The target was a bacterial protein containing an ABM (antibiotic biosynthesis monooxygenase) domain, and the binder was a nanobody of 116 residues, numbered sequentially along its chain.

Target sequence: MIVVVSQAWTKPGEEHAAAYVALSAEFGACFRDHPGYRGRRLVRGVEDRTHFTHLRYFDSVADYEECTQHPDYQDHLVAMYEHLQPYESYPREFLEVVLDEEGYQG

Starting nanobody: QVQLQESGGGLVQAGGSLRLSCAASGNSVSTWFVGWYRQAPGKEREFVAGILGSSTNYADSVKGRFTISRDNAKNTVYLQMNSLKPEDTAVYYCAASEPDDFELYWGQGTQVTVSS

Predicted structure:
Amino acid sequence: MIVVVSQAWTKPGEEHAAAYVALSAEFGACFRDHPGYRGRRLVRGVEDRTHFTHLRYFDSVADYEECTQHPDYQDHLVAMYEHLQPYESYPREFLEVVLDEEGYQG
Amino acid sequence: QVQLQESGGGLVQAGGSLRLSCAASGNSVSTWFVGWYRQAPGKEREFVAGILGSSTNYADSVKGRFTISRDNAKNTVYLQMNSLKPEDTAVYYCAASEPDDFELYWGQGTQVTVSS
């Protein structure tokens, strides 16, 4: 199992953060139906409220790449760039899960 | 590394038209996000228009006046700017990113000046 880690910084103002989250939520179907998809978390900086980290879990990098070619993904992704700071991003990381321990179940 | 070169800027009267070109080299951008941003004196750089695959997006201030398009055979993205206003005066930058990477590679910019 791999995790794809993406970083994004939205423009200041809650409207931009809300748009980024909504666009992210709307294309979840592209991932959900893929047999190699294992789930995701979109997290927001506690102090820097413009900072978002997206953790997406797949069986392989190839499974991730298939999901990103979906037309609905492209429509939502192209819309995200309007809400992002143009200088605030880092490359994606492709990481292997080497320890998977059960978390708090609430 | 991808290299981006903008062209087509210049001086134009209000109501006029210009077409900007962003020629990419060093890598194909046919599957990449490519966008136009602009920066007026004393202001922050702002999004103008973007294209990814056949999907496009425009800032509200330019909708209906500007059109983004691409020619994958020439590895080039265009911004057709119609009904230009003095408020459109800025340095226009082309930017590109692999999908879902959000790290932008930038061109050097081209000046657009719209006189009243």
């Amino acid at each position: 199992m791999i995790v794809v880690v993406s970083q994004a910084w939205t423009k200041p103002g809650e409207e931009h953060a809300a748009a980024y989250v909504a666009l992210s939520a709307e294309f979840g179907a592209c991932f959900r139906d893929h047999p190699g998809y294992r789930g995701r978390r979109l997290v927001r900086g506690v102090e820097d409220r413009t900072h978002f980290t997206h953790l997406r879990y797949f069986d392989s990098v190839a499974d991730y790449e298939e999901c990103t070619q979906h037309p609905d993904y492209q429509d939502h992704l192209v819309a995200m760039y309007e809400h992002l700071q143009p200088y605030e991003s880092y490359p994606r990381e492709f990481l292997e899960v080497v320890l998977d321990e059960e978390g708090y179940q609430g | 590394q991808v290299q981006l070169q903008e062209s087509g800027g210049g001086l134009v009267q209000a109501g006029g038209s210009l077409r900007l070109s962003c020629a990419a080299s060093g890598n194909s951008v046919s599957t990449w996000f490519v966008g136009w941003y602009r920066q007026a004196p004393g202001k922050e750089r702002e999004f103008v228009a973007g294209i990814l695959g056949s999907s496009t997006n425009y800032a509200d201030s330019v909708k209906g006046r500007f059109t983004i398009s691409r020619d994958n055979a020439k590895n080039t993205v265009y911004l057709q700017m119609n009904s230009l206003k003095p408020e459109d005066t800025a340095v226009y930058y082309c930017a590109a990113s692999e999908p879902d990477d959000f790290e932008l590679y930038w061109g050097q910019g081209t000046q657009v000046t719209v006189s009243s």

The site comprised a helical stretch of the target from Y64 to E82, the following loop from L84 to R92, and nearby strand residues including A8 and R56. All structures were computed, and the effect of each mutation was inferred from the modelled interface rather than measured. Each round mutated the incumbent, the best design up to that point, and was judged against it.

## Round 1: F33G and L104F

Together, F33G and L104F were predicted to be strongly destabilizing for binding. In CDR1, F33 had packed against target V78 and Y81, whereas glycine only grazed Y81. In CDR3, F104 kept the leucine's contacts with target Y81 and P86. The missing ring at position 33 was the likelier cause, although neither mutation was tested alone.

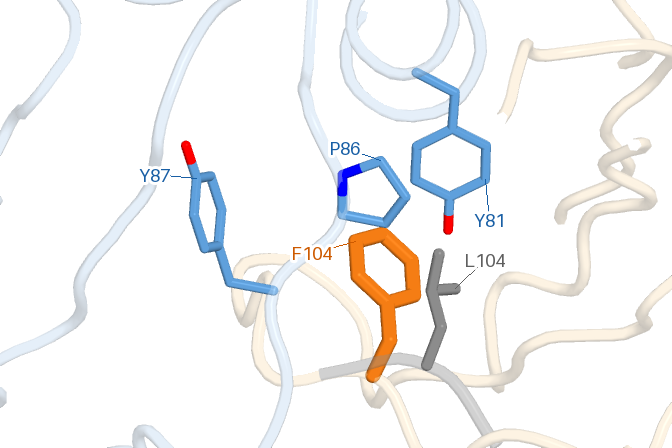
L104F beside target Y81, P86 and Y87, with the old side chain in gray, the new one in orange and target residues in blue. Here and below, any dashes link polar atoms that lie close in one sampled model; the discussion ignores those that don't recur across predictions.

## Round 2: S55V and E98Y

The computed effect of S55V with E98Y was highly unfavorable. S55, in CDR2, had hydrogen-bonded to target D75, and E98, in CDR3, had formed a salt bridge with target R92. Neither replacement could reproduce those interactions. The nanobody shifted, leaving V55 against target Y81 and E82 and Y98 without a lasting partner.

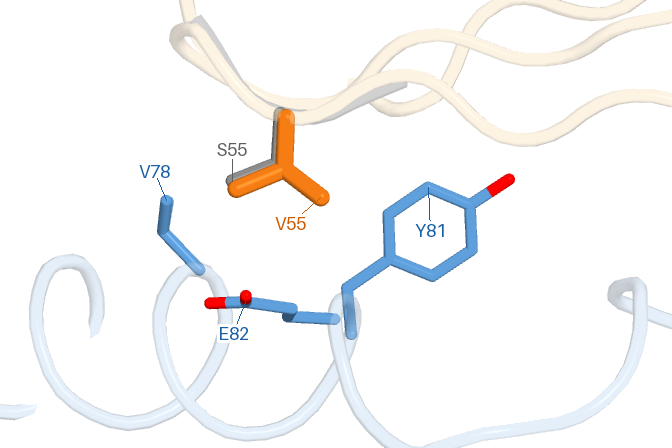
S55V near target V78, Y81 and E82, with the old binder laid onto the new pose.

## Round 3: T56V

T56V left the predicted affinity essentially unaltered, and the incumbent stood. Threonine and valine are similar in shape, and both merely brushed target V78, suggesting that this CDR2 hydroxyl contributed little.

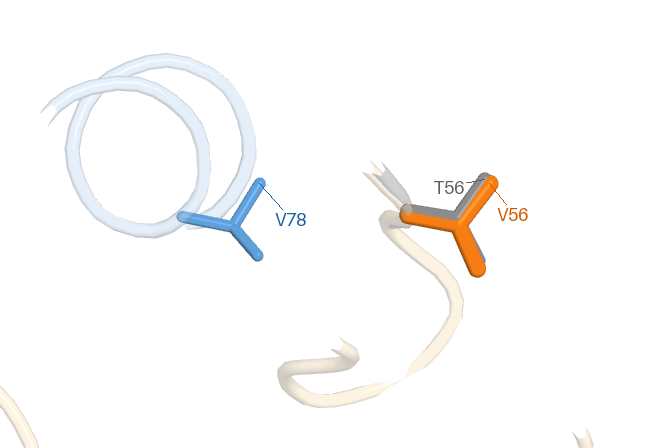
T56V beside target V78.

## Round 4: G50V and S55Y

With G50V and S55Y, modelled binding became much worse. No reliable pose emerged, so the new contacts could not be read. G50 had lain just within reach of target V78, and S55 against target Q74 and D75. Larger side chains may have crowded CDR2 against the helix.

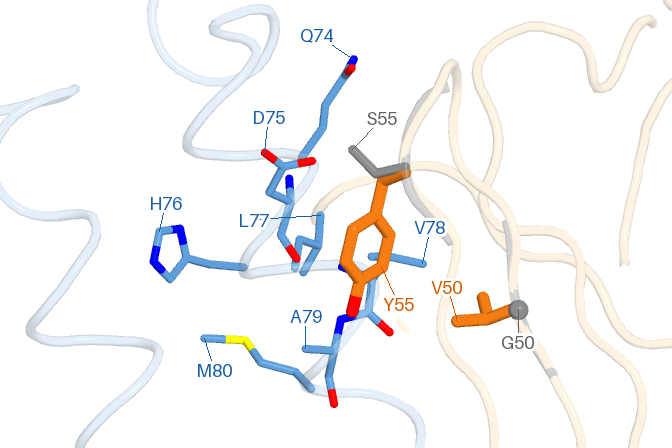
S55Y and G50V along target Q74 to M80, with the variant laid onto the earlier pose.

## Round 5: D101I

The D101I variant was expected to bind less strongly than the incumbent. This CDR3 aspartate had packed on target P91 and hydrogen-bonded to the R92 backbone. Isoleucine instead rested on R92 and made a backbone hydrogen bond to target Y81. A carboxylate may have suited the arginine's surroundings better than a hydrocarbon did.

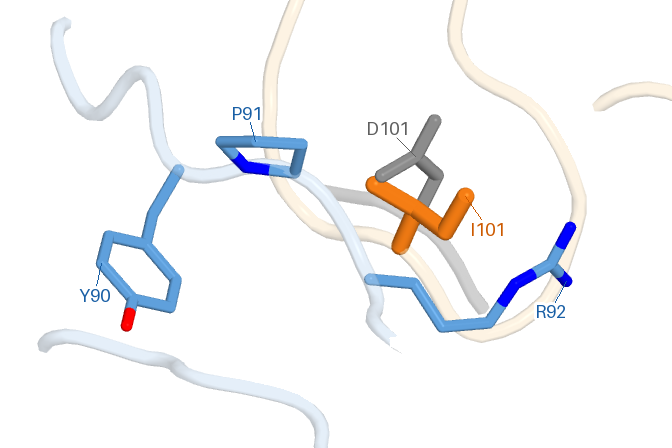
D101I beside target Y90, P91 and R92.

## Round 6: N57L and D101M

The pair N57L and D101M was computed to destabilize binding severely. The complex could not be placed with confidence. N57, in CDR2, had hydrogen-bonded to target E82, and D101 to the target's R92 backbone. Both polar side chains became hydrophobic, a plausible cause that could not be divided between them.

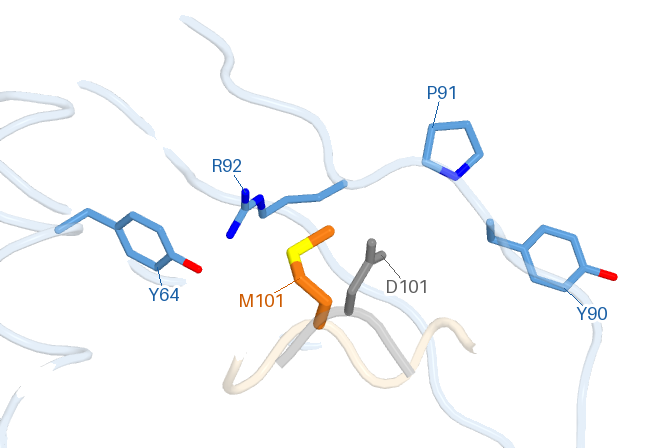
D101M near target Y64, Y90, P91 and R92.

## Round 7: F102G

F102G had a markedly unfavorable predicted effect. The CDR3 phenylalanine had nestled among target A8, L77, Y81 and L84, while glycine retained only a glancing contact with target R92. Binder D101 also lost its bond to the R92 backbone. This single mutation suggested that the ring anchored the loop in a hydrophobic pocket.

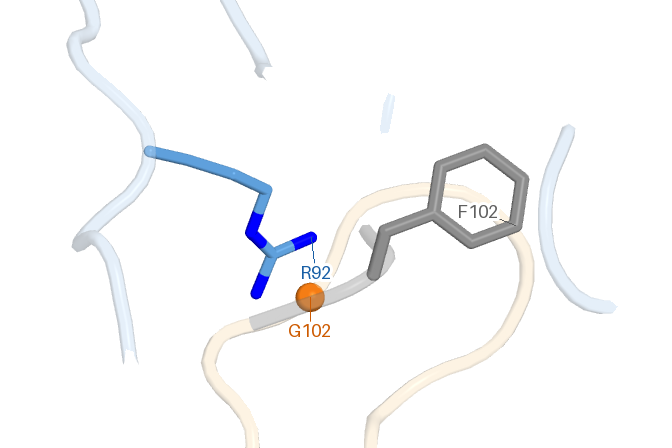
F102G near target R92, with the old binder laid onto the new pose.

## Round 8: N57H and Y58V

N57H with Y58V improved the predicted affinity, and this variant became the incumbent. Histidine preserved the asparagine's packing on target V78 and A79 and its hydrogen bond to E82, and additionally packed against E82. Its CDR2 neighbour Y58 had scarcely reached that glutamate, and V58 made no persistent contact. The broader but still polar imidazole probably helped, though its contribution was not isolated.

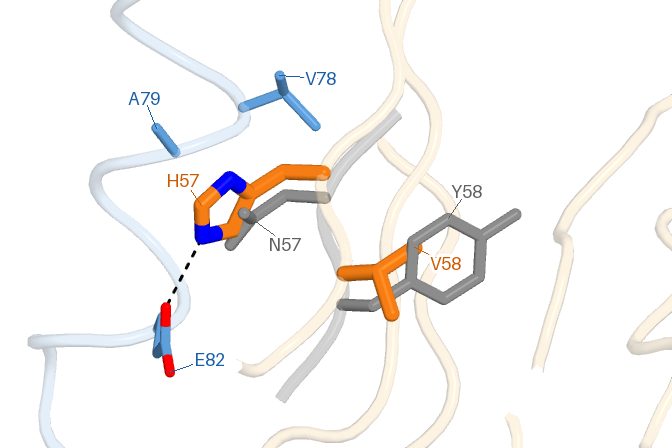
N57H and Y58V beside target V78, A79 and E82.

## Round 9: F33L and T56A

Modelled binding worsened with F33L and T56A. Leucine still packed on target V78 and Y81, and alanine, like threonine, hardly met V78, so the direct contacts explained little. Leucine may have covered the patch less well than a ring, and binder D60 now approached the like-charged target E82.

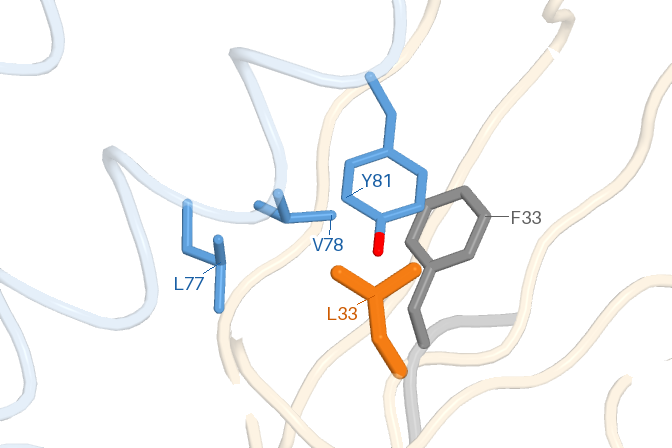
F33L beside target L77, V78 and Y81.

## Round 10: P99I and D100G

A variant carrying P99I and D100G in CDR3 was predicted to bind about as strongly as the incumbent, which was retained. Proline had made only faint contacts, whereas isoleucine packed on target T68, Y73 and Q74. Glycine, however, gave up the aspartate's salt bridge to target R56 and hydrogen bonds to target S6, Y64 and Y73. A gain and a loss may have cancelled.

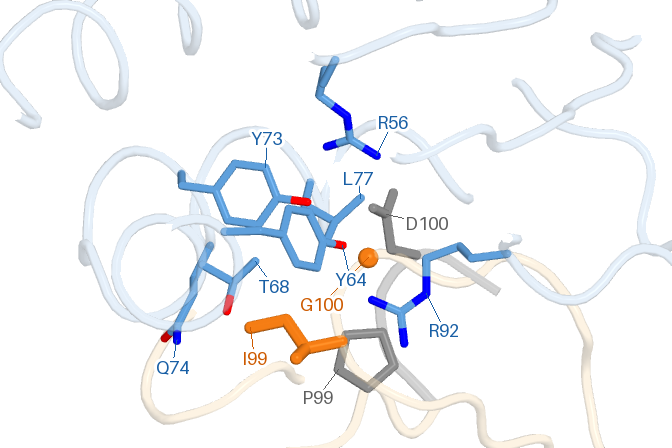
D100G and P99I among target R56, Y64, T68, Y73, Q74, L77 and R92.

## Round 11: T31N and P99I

T31N and P99I were jointly predicted to stabilize binding, and both were carried forward. In CDR1, N31 just reached target Q69, where threonine had had no regular partner. I99 replaced the proline's slight contacts with packing on target T68, Y73 and L77 and a backbone hydrogen bond to R92, this time with binder D100 intact. That fitted the proposed cancellation in the previous round, although N31 may also have contributed.

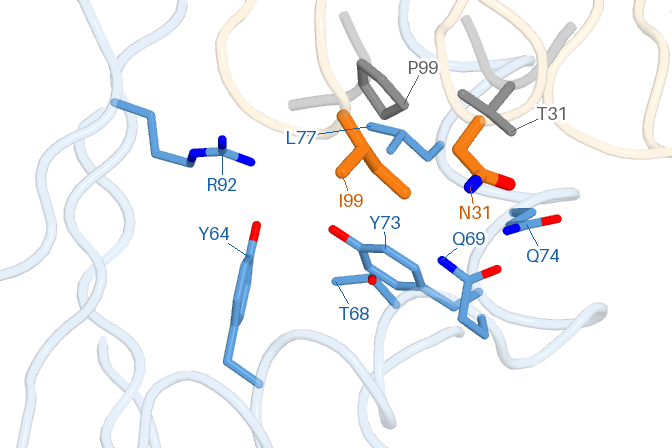
P99I and T31N near target T68, Q69, Y73, L77 and R92.

## Round 12: D100T and L104F

The modelled effect of D100T with L104F was strongly unfavorable. Threonine lost the aspartate's bonds to target R56, Y64 and Y73, and binder E98 and I99 lost theirs to target R92. F104 exchanged the leucine's packing on target P86 for Y81 and Y87, adding a backbone hydrogen bond with E88. These gains apparently could not offset the disrupted polar network, and F104 itself may have displaced the loop.

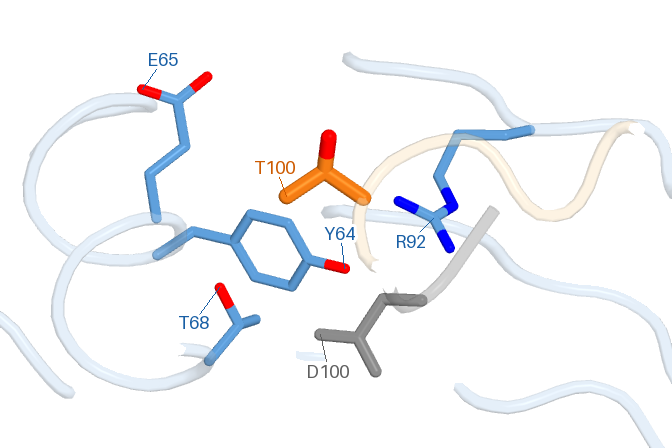
D100T near target Y64, E65, T68 and R92, with the old binder laid onto the new pose.

## Round 13: G53N

G53N improved the computed affinity and gave a new incumbent. The CDR2 glycine had only skimmed target Q74, whereas asparagine packed against it and formed a hydrogen bond, as two amides readily can. Binder S97 also gained a hydrogen bond to target Y81, while I99 shifted from target Y73 and L77 to Q74.

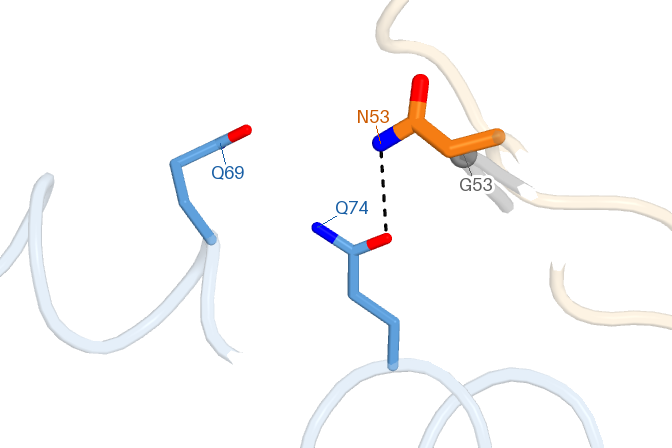
G53N beside target Q69 and Q74.

## Round 14: N53M

With N53M, predicted binding became worse. Methionine packed on both Q69 and Q74 of the target but lost the hydrogen bond to Q74, and binder D100 no longer packed on target Y64 and T68. Polar pairing therefore seemed more valuable here than greater reach.

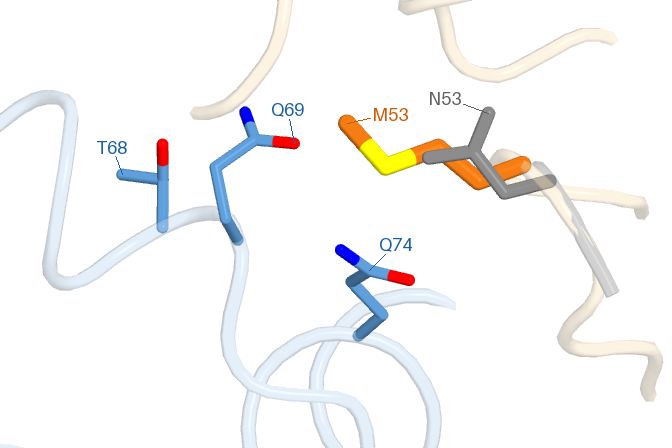
N53M beside target T68, Q69 and Q74.

## Round 15: E98Y and F102Y

The variant with E98Y and F102Y was expected to bind less strongly than the incumbent. Y102 kept the phenylalanine's pocket contacts and added a backbone hydrogen bond to target S89. Y98 forfeited the salt bridge to target R92, although binder D101 formed one instead. Either the loss of E98 or a hydroxyl in the hydrophobic pocket could have been responsible.

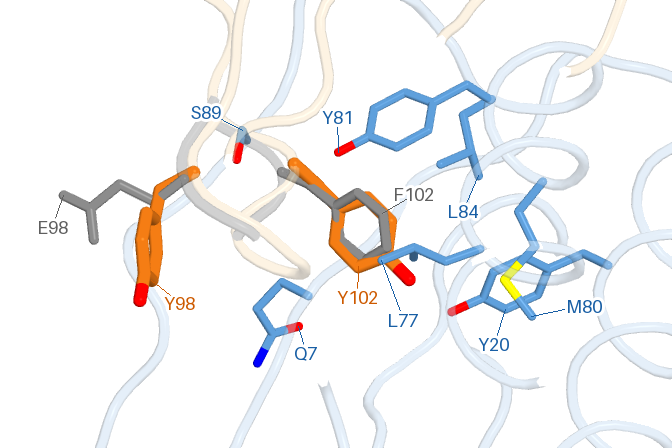
F102Y and E98Y, with target residues including L77, Y81, L84 and S89.

## Round 16: N53L and I99R

N53L with I99R was predicted to be severely destabilizing. Leucine still touched target Q74 but, like methionine, could not hydrogen-bond through its side chain. R99 gained a salt bridge to target E65, yet abandoned the isoleucine's packing on T68 and Q74 and its backbone bond to R92. It also brought a positive charge close to R92, probably adding repulsion.

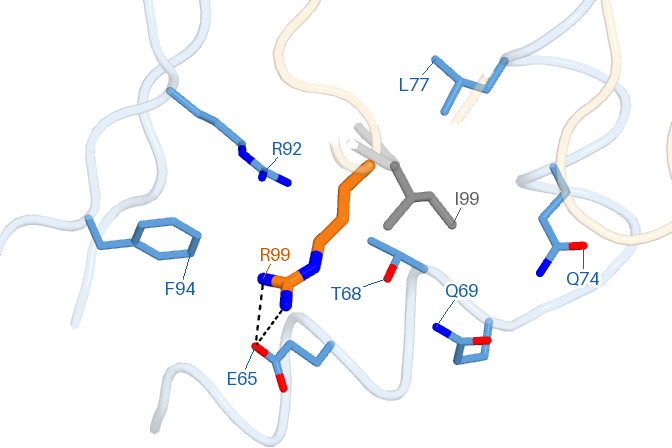
I99R near target E65, T68, Q74 and R92.

## What the target favored

The best design was the incumbent from round 13, carrying T31N, G53N, N57H, Y58V and P99I. Its interface was modelled with confidence, and its predicted binding was far better than that of the starting nanobody.

Final nanobody: QVQLQESGGGLVQAGGSLRLSCAASGNSVSNWFVGWYRQAPGKEREFVAGILNSSTHVADSVKGRFTISRDNAKNTVYLQMNSLKPEDTAVYYCAASEIDDFELYWGQGTQVTVSS

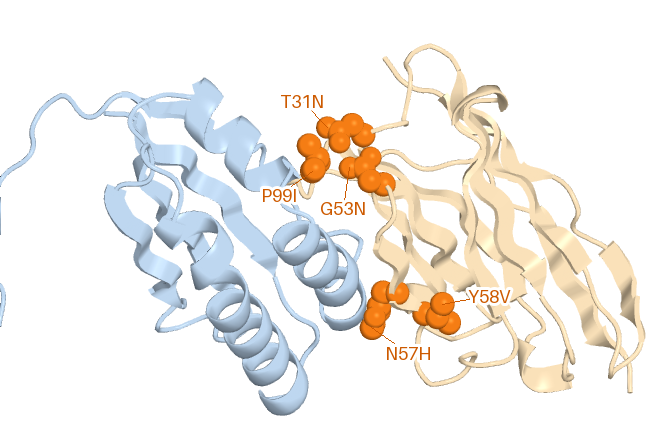
The final complex, with the target in pale blue, the binder in pale orange and side chains differing from the start as orange spheres.

The predictions favored a hydrophobic centre, with binder F102 in the pocket formed by target A8, L77, Y81 and L84, F33 over target V78 and Y81, and I99 against target T68 and Q74. Binder Y37, L104 and W106 packed around target P86. Along the helix, they favored hydrogen-bonding side chains: N53 for target Q74, a compact S55 for D75 and H57 for E82. In CDR3, they favored retaining the acids, with D100 facing target R56, Y64 and Y73, and E98 and D101 beside target R92. Position 56 tolerated valine.

The predictions argued most directly against removing the ring at binder position 102 and against hydrophobic replacements at 53 or 101. On the weaker evidence of paired mutations, they also discouraged shrinking F33, enlarging G50, S55 or L104, and placing a positive charge near target R92.